Sequence changes in a minibinder against an AsnC/Lrp ligand binding domain protein

The target is the transcription regulator AsnC/Lrp ligand binding domain-containing protein from Pseudomonadota.

Target sequence: MADHSLFIFVRVQGATPEAVGNALRDSTDKIMDIYSIMGEWDLLVRIEHPDLNTIQKVVTESIRAHANVAQTYTILGYQLYGSKWPGFDFPDSK

Starting sequence of the 88-residue minibinder: SLVARSKQLQREAADFGNGVPVDLENATLLQLEKAISYLRSDLRHEGGSISGIDLDALESMSKDELAETIVDIQERLVAALRRKRAAQ

A model of the two together, with the target as the first chain:
């Protein structure tokens, strides 16, 4: 079964986005990327996994459970075309 | 309408800090099935009942049936979020 991709926008409160991002990275091995971003949201998290139930557990038990995560907004991703973008994966590595 | 109800429920869940947008008007059957699978798991984690929601049946459902299932889950999810907020 192909991997599912989820993109989670996170609003942080009561701590720095960097501190929360480091804590999230350390809480699980399932998070692929964490970005500190500018604007209304503080972090952008990417998760890929073949099982949506596993992804949902990461969102709730690792991300939303964190005391300084005030809000999440979870975008279900659907690949429309081709290979992954440069910077995420190399074509030969898959 | 079903679409209008879903948008309202999505806004309510987002206000509780757990927004998961779903576009009932423009989604494909596969996108609706994926949304049901995710939302069902989310509902269970929030302590809501998943009774009557059978993931093995999704492939045989029409778009209207899938949309009705999503709204049913969204109703239960918002109810579960309200119960948790009230218990805090």
């Amino acid at each position: 079964m192909a991997d599912h991709s989820l993109f989670i926008f996170v609003r942080v409160q009561g701590a720095t986005p960097e501190a929360v991002g480091n804590a999230l990275r350390d809480s699980t091995d399932k998070i692929m990327d964490i970005y500190s971003i500018m604007g209304e949201w503080d972090l952008l998290v990417r998760i890929e996994h073949p099982d949506l139930n596993t992804i949902q557990k990461v969102v709730t038990e690792s991300i939303r459970a964190h005391a300084n995560v005030a809000q999440t907004y979870t975008i279900l991703g659907y690949q429309l075309y081709g290979s992954k973008w440069p910077g995420f994966d190399f074509p030969d590595s898959k | 309408s079903l679409v209008a109800r879903s948008k309202q429920l999505q806004r309510e869940a987002a206000d509780f800090g757990n927004g998961v947008p779903v576009d009932l008007e423009n989604a494909t059957l596969l996108q609706l099935e994926k949304a049901i699978s995710y939302l069902r798991s989310d509902l269970r984690h929030e302590g809501g009942s998943i009774s009557g929601i059978d993931l093995d049946a999704l492939e045989s459902m029409s778009k209207d049936e899938l949309a009705e299932t999503i709204v049913d889950i969204q109703e239960r999810l918002v109810a579960a979020l309200r119960r948790k907020r009230a218990a805090q």

All structures and binding effects here are computed rather than measured, and these predictions may be mistaken.

Trial 1 changes the binder's lysine 34 to tyrosine and serine 41 to tyrosine, both in helix 2, and predicted binding is stronger. Tyr41 trades the serine's hydrogen bonds to target Asn53 and Gln56 for packing that extends from Gln56 to Thr60. Tyr34 rests against target His4, whereas the lysine also reaches Leu52 and Tyr78. The rings may cover more surface, but their contributions cannot be separated. This variant becomes the parent sequence, on which further changes are made.

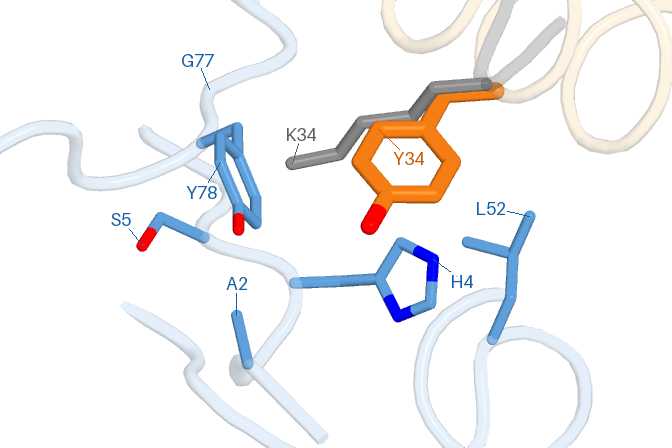
Lysine 34 to tyrosine, with the old side chain gray, the new one orange and target residues, including His4, Leu52 and Tyr78, blue. Each close-up shows one of several predicted models, with close polar atoms joined by dashes; the description keeps to bonds found in a majority of the models.

Trial 2 changes alanine 14 to glutamate, tyrosine 34 to phenylalanine and serine 37 to tyrosine, with a strongly negative predicted effect. In the parent sequence, these positions contact target Tyr73, His4 and Gln56, respectively. The variant cannot be placed reliably on the target, so the added charge, the missing hydroxyl and the extra bulk all remain possible causes.

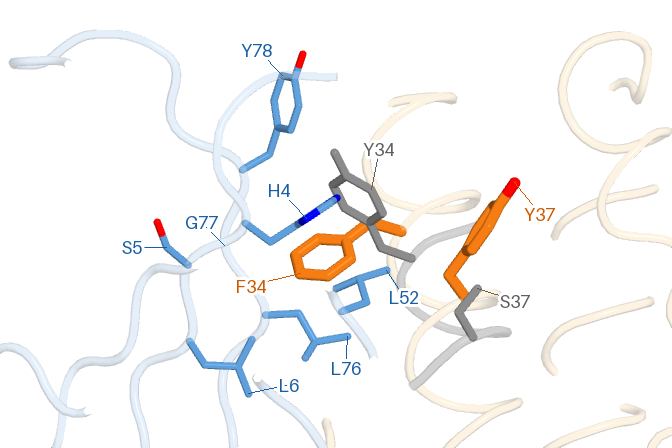
Tyrosine 34 to phenylalanine and serine 37 to tyrosine, near target His4, Leu52 and Tyr78.

In trial 3, glycine 17 to tryptophan, valine 20 to asparagine, alanine 35 to phenylalanine and tyrosine 41 to isoleucine make the design far less likely to bind, by the model. No dependable complex emerges. In the parent's loop, Gly17 forms a backbone hydrogen bond with Thr72 on a target strand, and Val20 lies against target Leu76. A bulky ring could distort that pairing, and a polar amide is a poor partner for leucine.

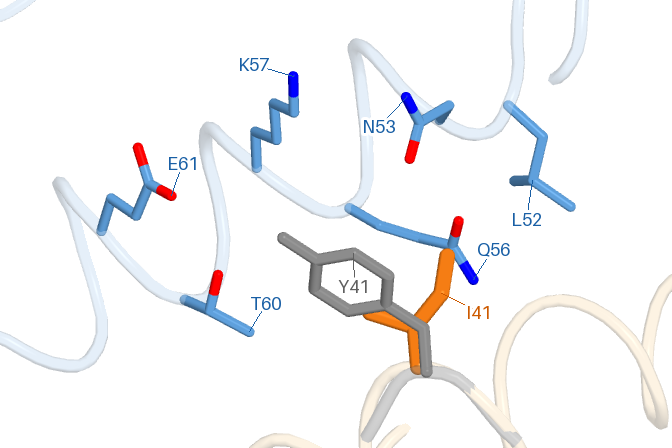
Tyrosine 41 to isoleucine, overlaid on the parent's pose beside target Gln56 and Thr60.

Trial 4 combines glycine 17 to tyrosine, asparagine 18 to arginine, leucine 30 to proline and glutamate 46 to serine, and is predicted to be very harmful. Target Arg64 hydrogen bonds to the parent's Asn18 and forms a salt bridge with its Glu46. The changes remove that acid and bring a positive charge nearby, while proline may disturb helix 2. These are inferences, since the variant's placement is uncertain.

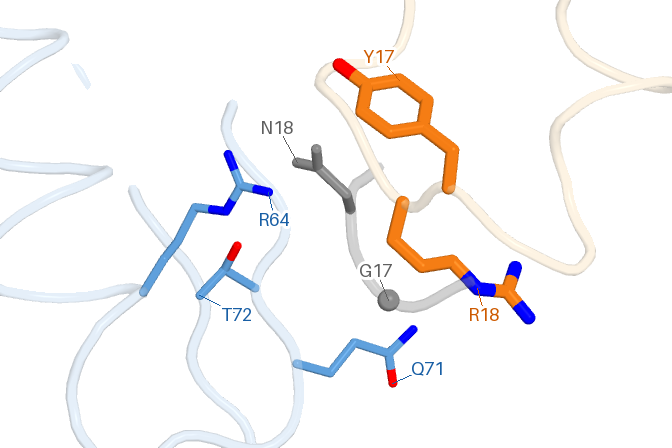
Asparagine 18 to arginine and glycine 17 to tyrosine, with target Arg64, Gln71 and Thr72.

Trial 5, tyrosine 38 to leucine with tyrosine 41 to arginine, is predicted to destabilize the complex greatly. The parent's Tyr38 sits among target Leu6, Gln56, Thr74 and Leu76, and its Tyr41 covers Gln56 and Thr60. Removing both rings plausibly strips helix 2 of much of its packing, though no reliable structure shows this.

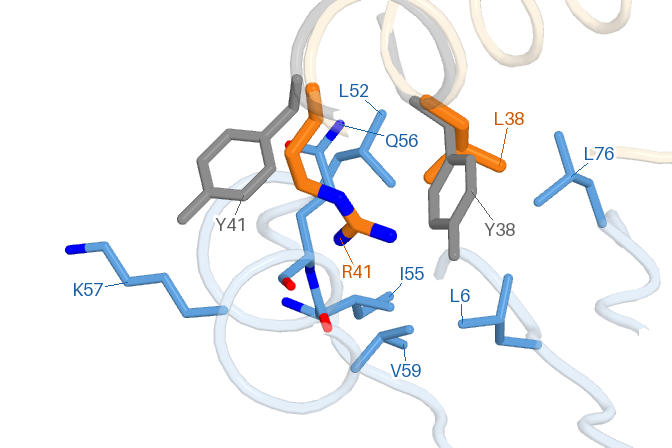
Tyrosine 38 to leucine and tyrosine 41 to arginine, overlaid on the parent's pose near target Leu6, Gln56 and Leu76.

Trial 6 changes glycine 19 to glutamine, histidine 45 to asparagine, glutamate 46 to glutamine and leucine 81 to tyrosine, and the predicted effect is positive. Gln19 keeps the loop's backbone hydrogen bonds to target Thr72 and Thr74 and adds a side chain against Tyr73. Asn45 hydrogen bonds to target Gln56, replacing the histidine's contact with Thr60. Gln46 gives up the salt bridge to target Arg64, and Tyr81 makes no lasting contact. Elsewhere, binder Tyr34 gains a hydrogen bond to the backbone of target Gly77. The gains appear to outweigh the losses, and all four changes enter the parent sequence.

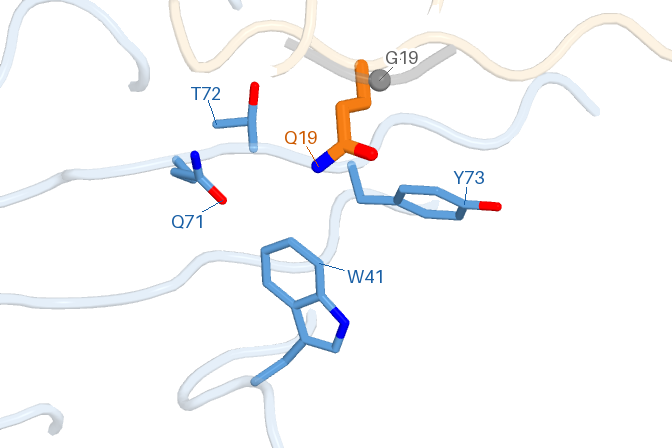
Glycine 19 to glutamine, beside target Gln71, Thr72 and Tyr73.

In trial 7, lysine 7 to glutamate, glutamate 33 to arginine and isoleucine 36 to threonine are together predicted to be helpful. None of these positions in helices 1 and 2 consistently touches the target before or after, so the contacts do not explain the gain. All three changes are carried forward.

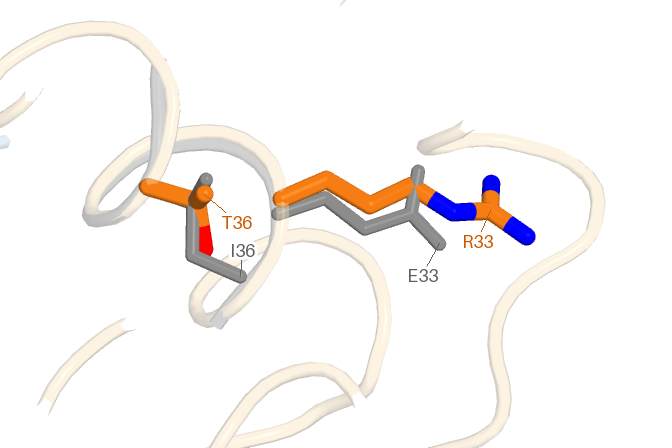
Glutamate 33 to arginine and isoleucine 36 to threonine, with no target residue close enough to draw.

Trial 8 changes glutamine 19 to valine, valine 20 to glutamine, tyrosine 38 to lysine and asparagine 45 to serine, and predicted binding is much weaker. The parent's Val20 and Tyr38 both cover target Leu76, and Tyr38 also meets Leu6. Polar and charged replacements probably suit this hydrophobic patch poorly, although the variant's own contacts cannot be assigned.

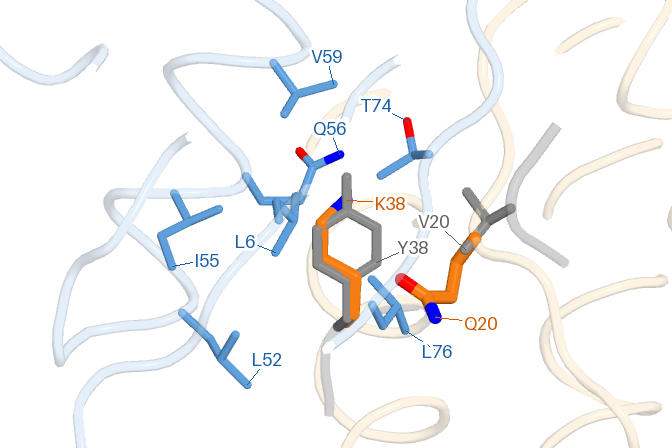
Tyrosine 38 to lysine and valine 20 to glutamine, overlaid on the parent's pose near target Leu6, Thr74 and Leu76.

Trial 9 makes the changes glycine 17 to threonine, tyrosine 38 to tryptophan, arginine 44 to threonine and asparagine 45 to leucine, with a large negative predicted effect. Trp38 adds contacts with target Leu52, Ile55 and Val59, but the binder shifts. Hydrogen bonds from binder positions 44, 45 and 34 to target Asn53, Gln56 and Gly77, respectively, disappear. The added hydrophobic contact apparently fails to compensate for the displacement and the lost polar bonds.

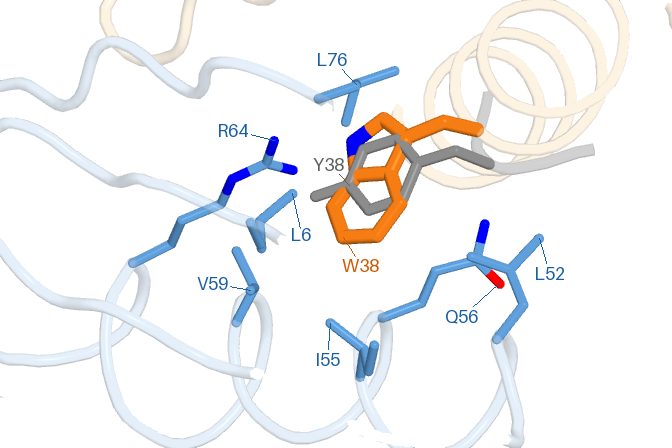
Tyrosine 38 to tryptophan, among target Leu6, Leu52, Ile55, Val59 and Leu76.

Trial 10, threonine 28 to serine, tyrosine 41 to serine, asparagine 45 to histidine and glutamine 46 to aspartate, is predicted to be harmless but brings no clear gain. Ser41 still touches target Gln56 but lacks the ring's reach to Leu52 and Asn53, and His45 replaces a hydrogen bond to Gln56 with packing against Gln56 and Lys57. Asp46 forms a salt bridge with target Arg64, which may offset the losses. The parent sequence is retained.

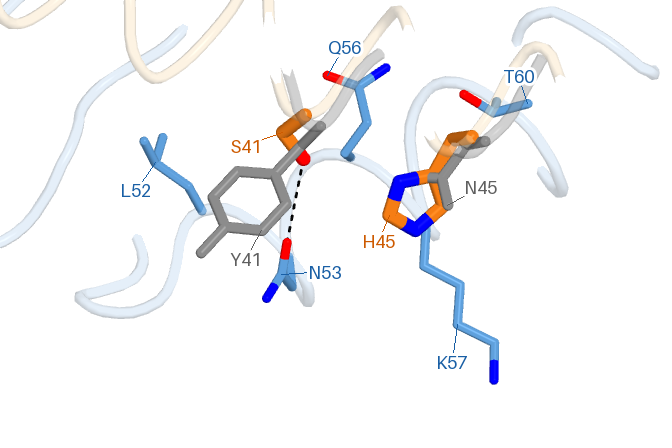
Asparagine 45 to histidine and tyrosine 41 to serine, with target Asn53, Gln56 and Lys57.

In trial 11, proline 21 to isoleucine, tyrosine 34 to alanine and tyrosine 41 to threonine are predicted to destabilize the complex severely. The parent's Tyr34 now nestles among target His4, Leu52, Leu76, Gly77 and Tyr78 and hydrogen bonds to the backbones of Ser5 and Gly77, whereas alanine only grazes this site. Ile21 gains a backbone hydrogen bond to target Thr74 and Thr41 bonds to Asn53, but binder Val20 and Arg44 lose their contacts. Loss of the Tyr34 side chain is a likely cause, though it is not tested alone.

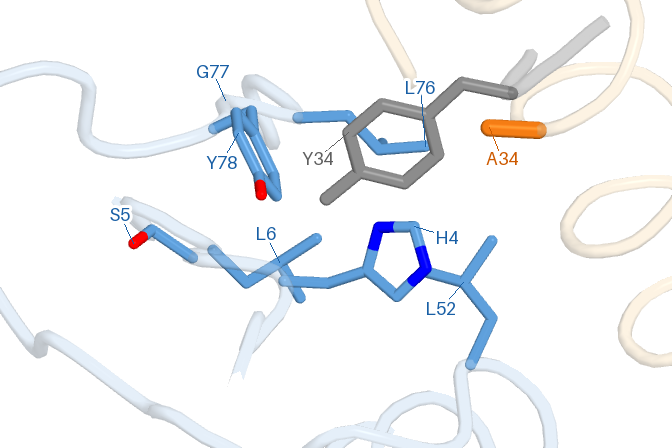
Tyrosine 34 to alanine, near target His4, Ser5, Gly77 and Tyr78.

Trial 12 changes glycine 17 to glutamine, proline 21 to serine, glutamine 31 to tyrosine and aspartate 42 to serine, and the model finds binding far less likely. The parent's Asp42 hydrogen bonds to target Gln56 and pairs with the charge of Arg64, while its Pro21 leans on Tyr73. Serine cannot form that salt bridge and offers little packing surface, but without a trustworthy complex the cause stays open.

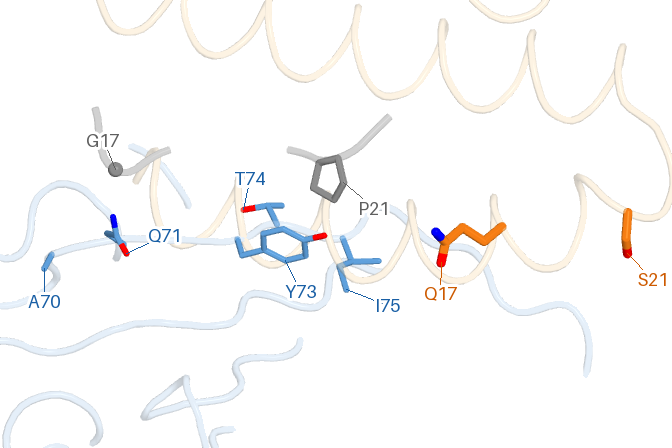
Glycine 17 to glutamine and proline 21 to serine, overlaid on the parent's pose along target Gln71, Tyr73 and Ile75.

Trial 13 combines serine 6 to tyrosine, glutamine 10 to leucine, alanine 27 to serine and serine 37 to arginine, and is predicted to stabilize the complex. Arg37 lies against target Leu52, which the serine scarcely reaches, and binder Tyr38 also gains contact with that leucine. The hydrocarbon stem of arginine may supply useful packing. The other three positions stay off the interface but could act indirectly, and all four changes pass into the parent sequence.

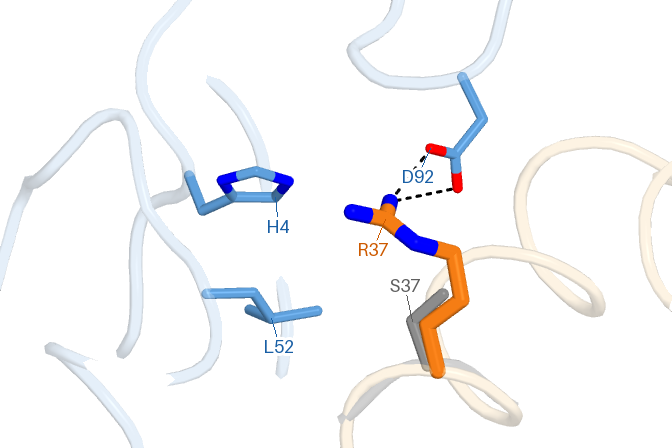
Serine 37 to arginine, with target His4, Leu52 and Asp92.

In trial 14, leucine 30 to glutamate, serine 49 to aspartate and alanine 67 to isoleucine leave predicted binding about the same. None holds a persistent target contact in either design. Binder Gln46 loses a hydrogen bond to target Thr60, apparently at little cost. The changes are not kept.

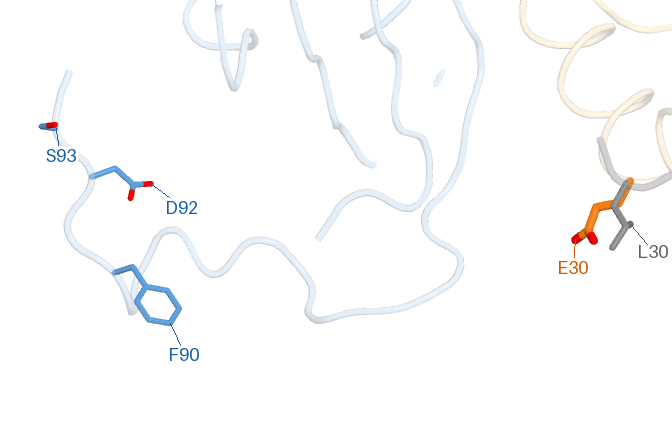
Leucine 30 to glutamate, with target Phe90, Asp92 and Ser93.

Trial 15 changes asparagine 18 to glutamine, valine 20 to tyrosine, arginine 37 to tyrosine and tyrosine 41 to threonine, and is predicted to be highly harmful. The parent's Asn18 bonds to target Arg64, its Val20 meets Leu76, and its Arg37 and Tyr41 both touch Leu52. Rigid rings at positions 20 and 37 may crowd these sites, but the variant's binding geometry is unresolved.

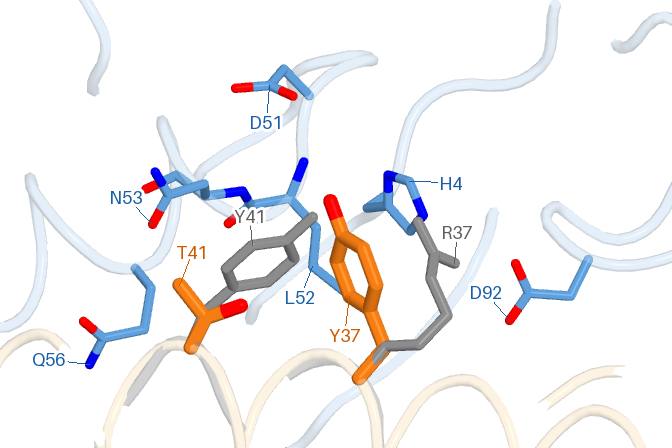
Arginine 37 to tyrosine and tyrosine 41 to threonine, overlaid on the parent's pose near target Leu52, Asn53 and Gln56.

Trial 16, glutamine 31 to phenylalanine, arginine 33 to glycine, arginine 37 to proline and aspartate 42 to arginine, gives far weaker predicted binding. The model settles on no credible arrangement. Glycine and proline could unsettle helix 2, and Arg42 would put a positive charge where the parent's aspartate pairs with target Arg64.

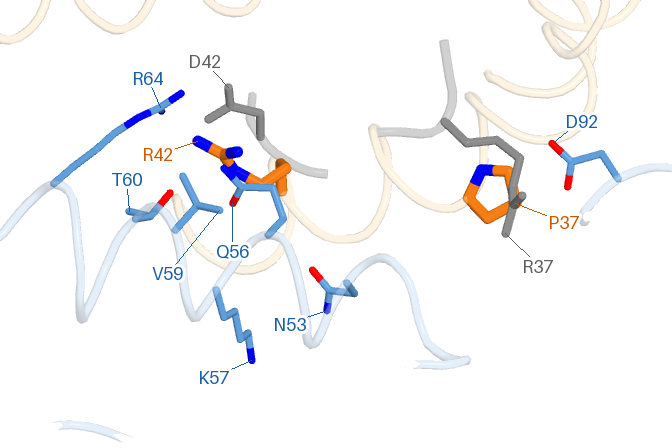
Aspartate 42 to arginine and arginine 37 to proline, overlaid on the parent's pose near target Gln56, Thr60 and Arg64.

Trial 17 changes leucine 29 to proline and serine 49 to aspartate, and the predicted effect is roughly neutral. Neither position engages the target, although binder Asn18 gains a backbone hydrogen bond to target Gln71. Proline is probably tolerated because position 29 begins helix 2, where its missing amide hydrogen matters little. The parent sequence stands.

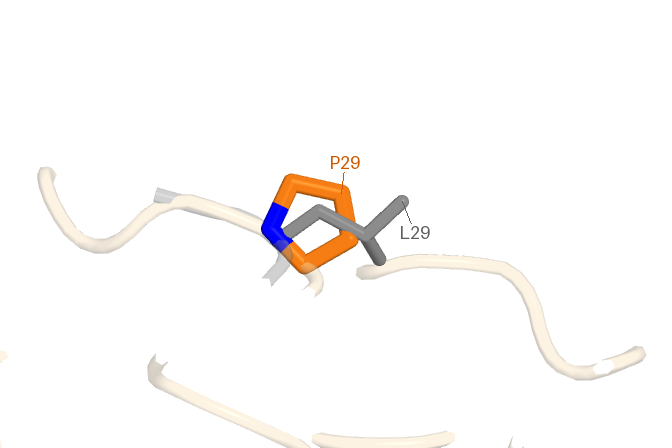
Leucine 29 to proline, with no target residue near enough to show.

The best design is that of trial 13, which also carries the changes from trials 1, 6 and 7. Its modelled interface is confident, and its predicted binding is far stronger than that of the starting design.

Final sequence: SLVARYEQLLREAADFGNQVPVDLENSTLLQLRYATRYLRYDLRNQGGSISGIDLDALESMSKDELAETIVDIQERLVAAYRRKRAAQ

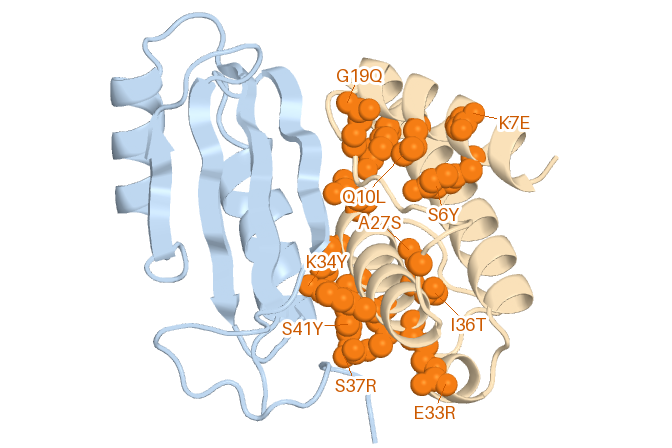
The whole final complex, with the target pale blue, the binder pale orange and side chains that differ from the start as orange spheres.

The predictions favor a binder whose loop pairs its backbone with the target strand at Thr72 and Thr74. Glycine is the safest choice at binder position 17, since every variant replacing it is predicted to bind far more weakly, though always with other changes present. Position 19 accommodates a glutamine against target Tyr73, and position 20 appears to need a compact hydrophobic side chain for target Leu76.

On helix 2, the predictions favor tyrosines at 34 and 38, which cover target Leu6, Leu52 and Leu76, with Tyr34 also bonding to the target backbone. Binder Arg37 and Tyr41 extend the packing over target Leu52, although serine at 41 is tolerated in one combination. An acid at 42 and amides at 18 and 45 complement the target's polar Asn53, Gln56 and Arg64. The predictions disfavor combinations that replace Tyr34 or Tyr38, put rings at 17, 20 or 37, bring positive charge toward target Arg64, or place proline in the middle of helix 2.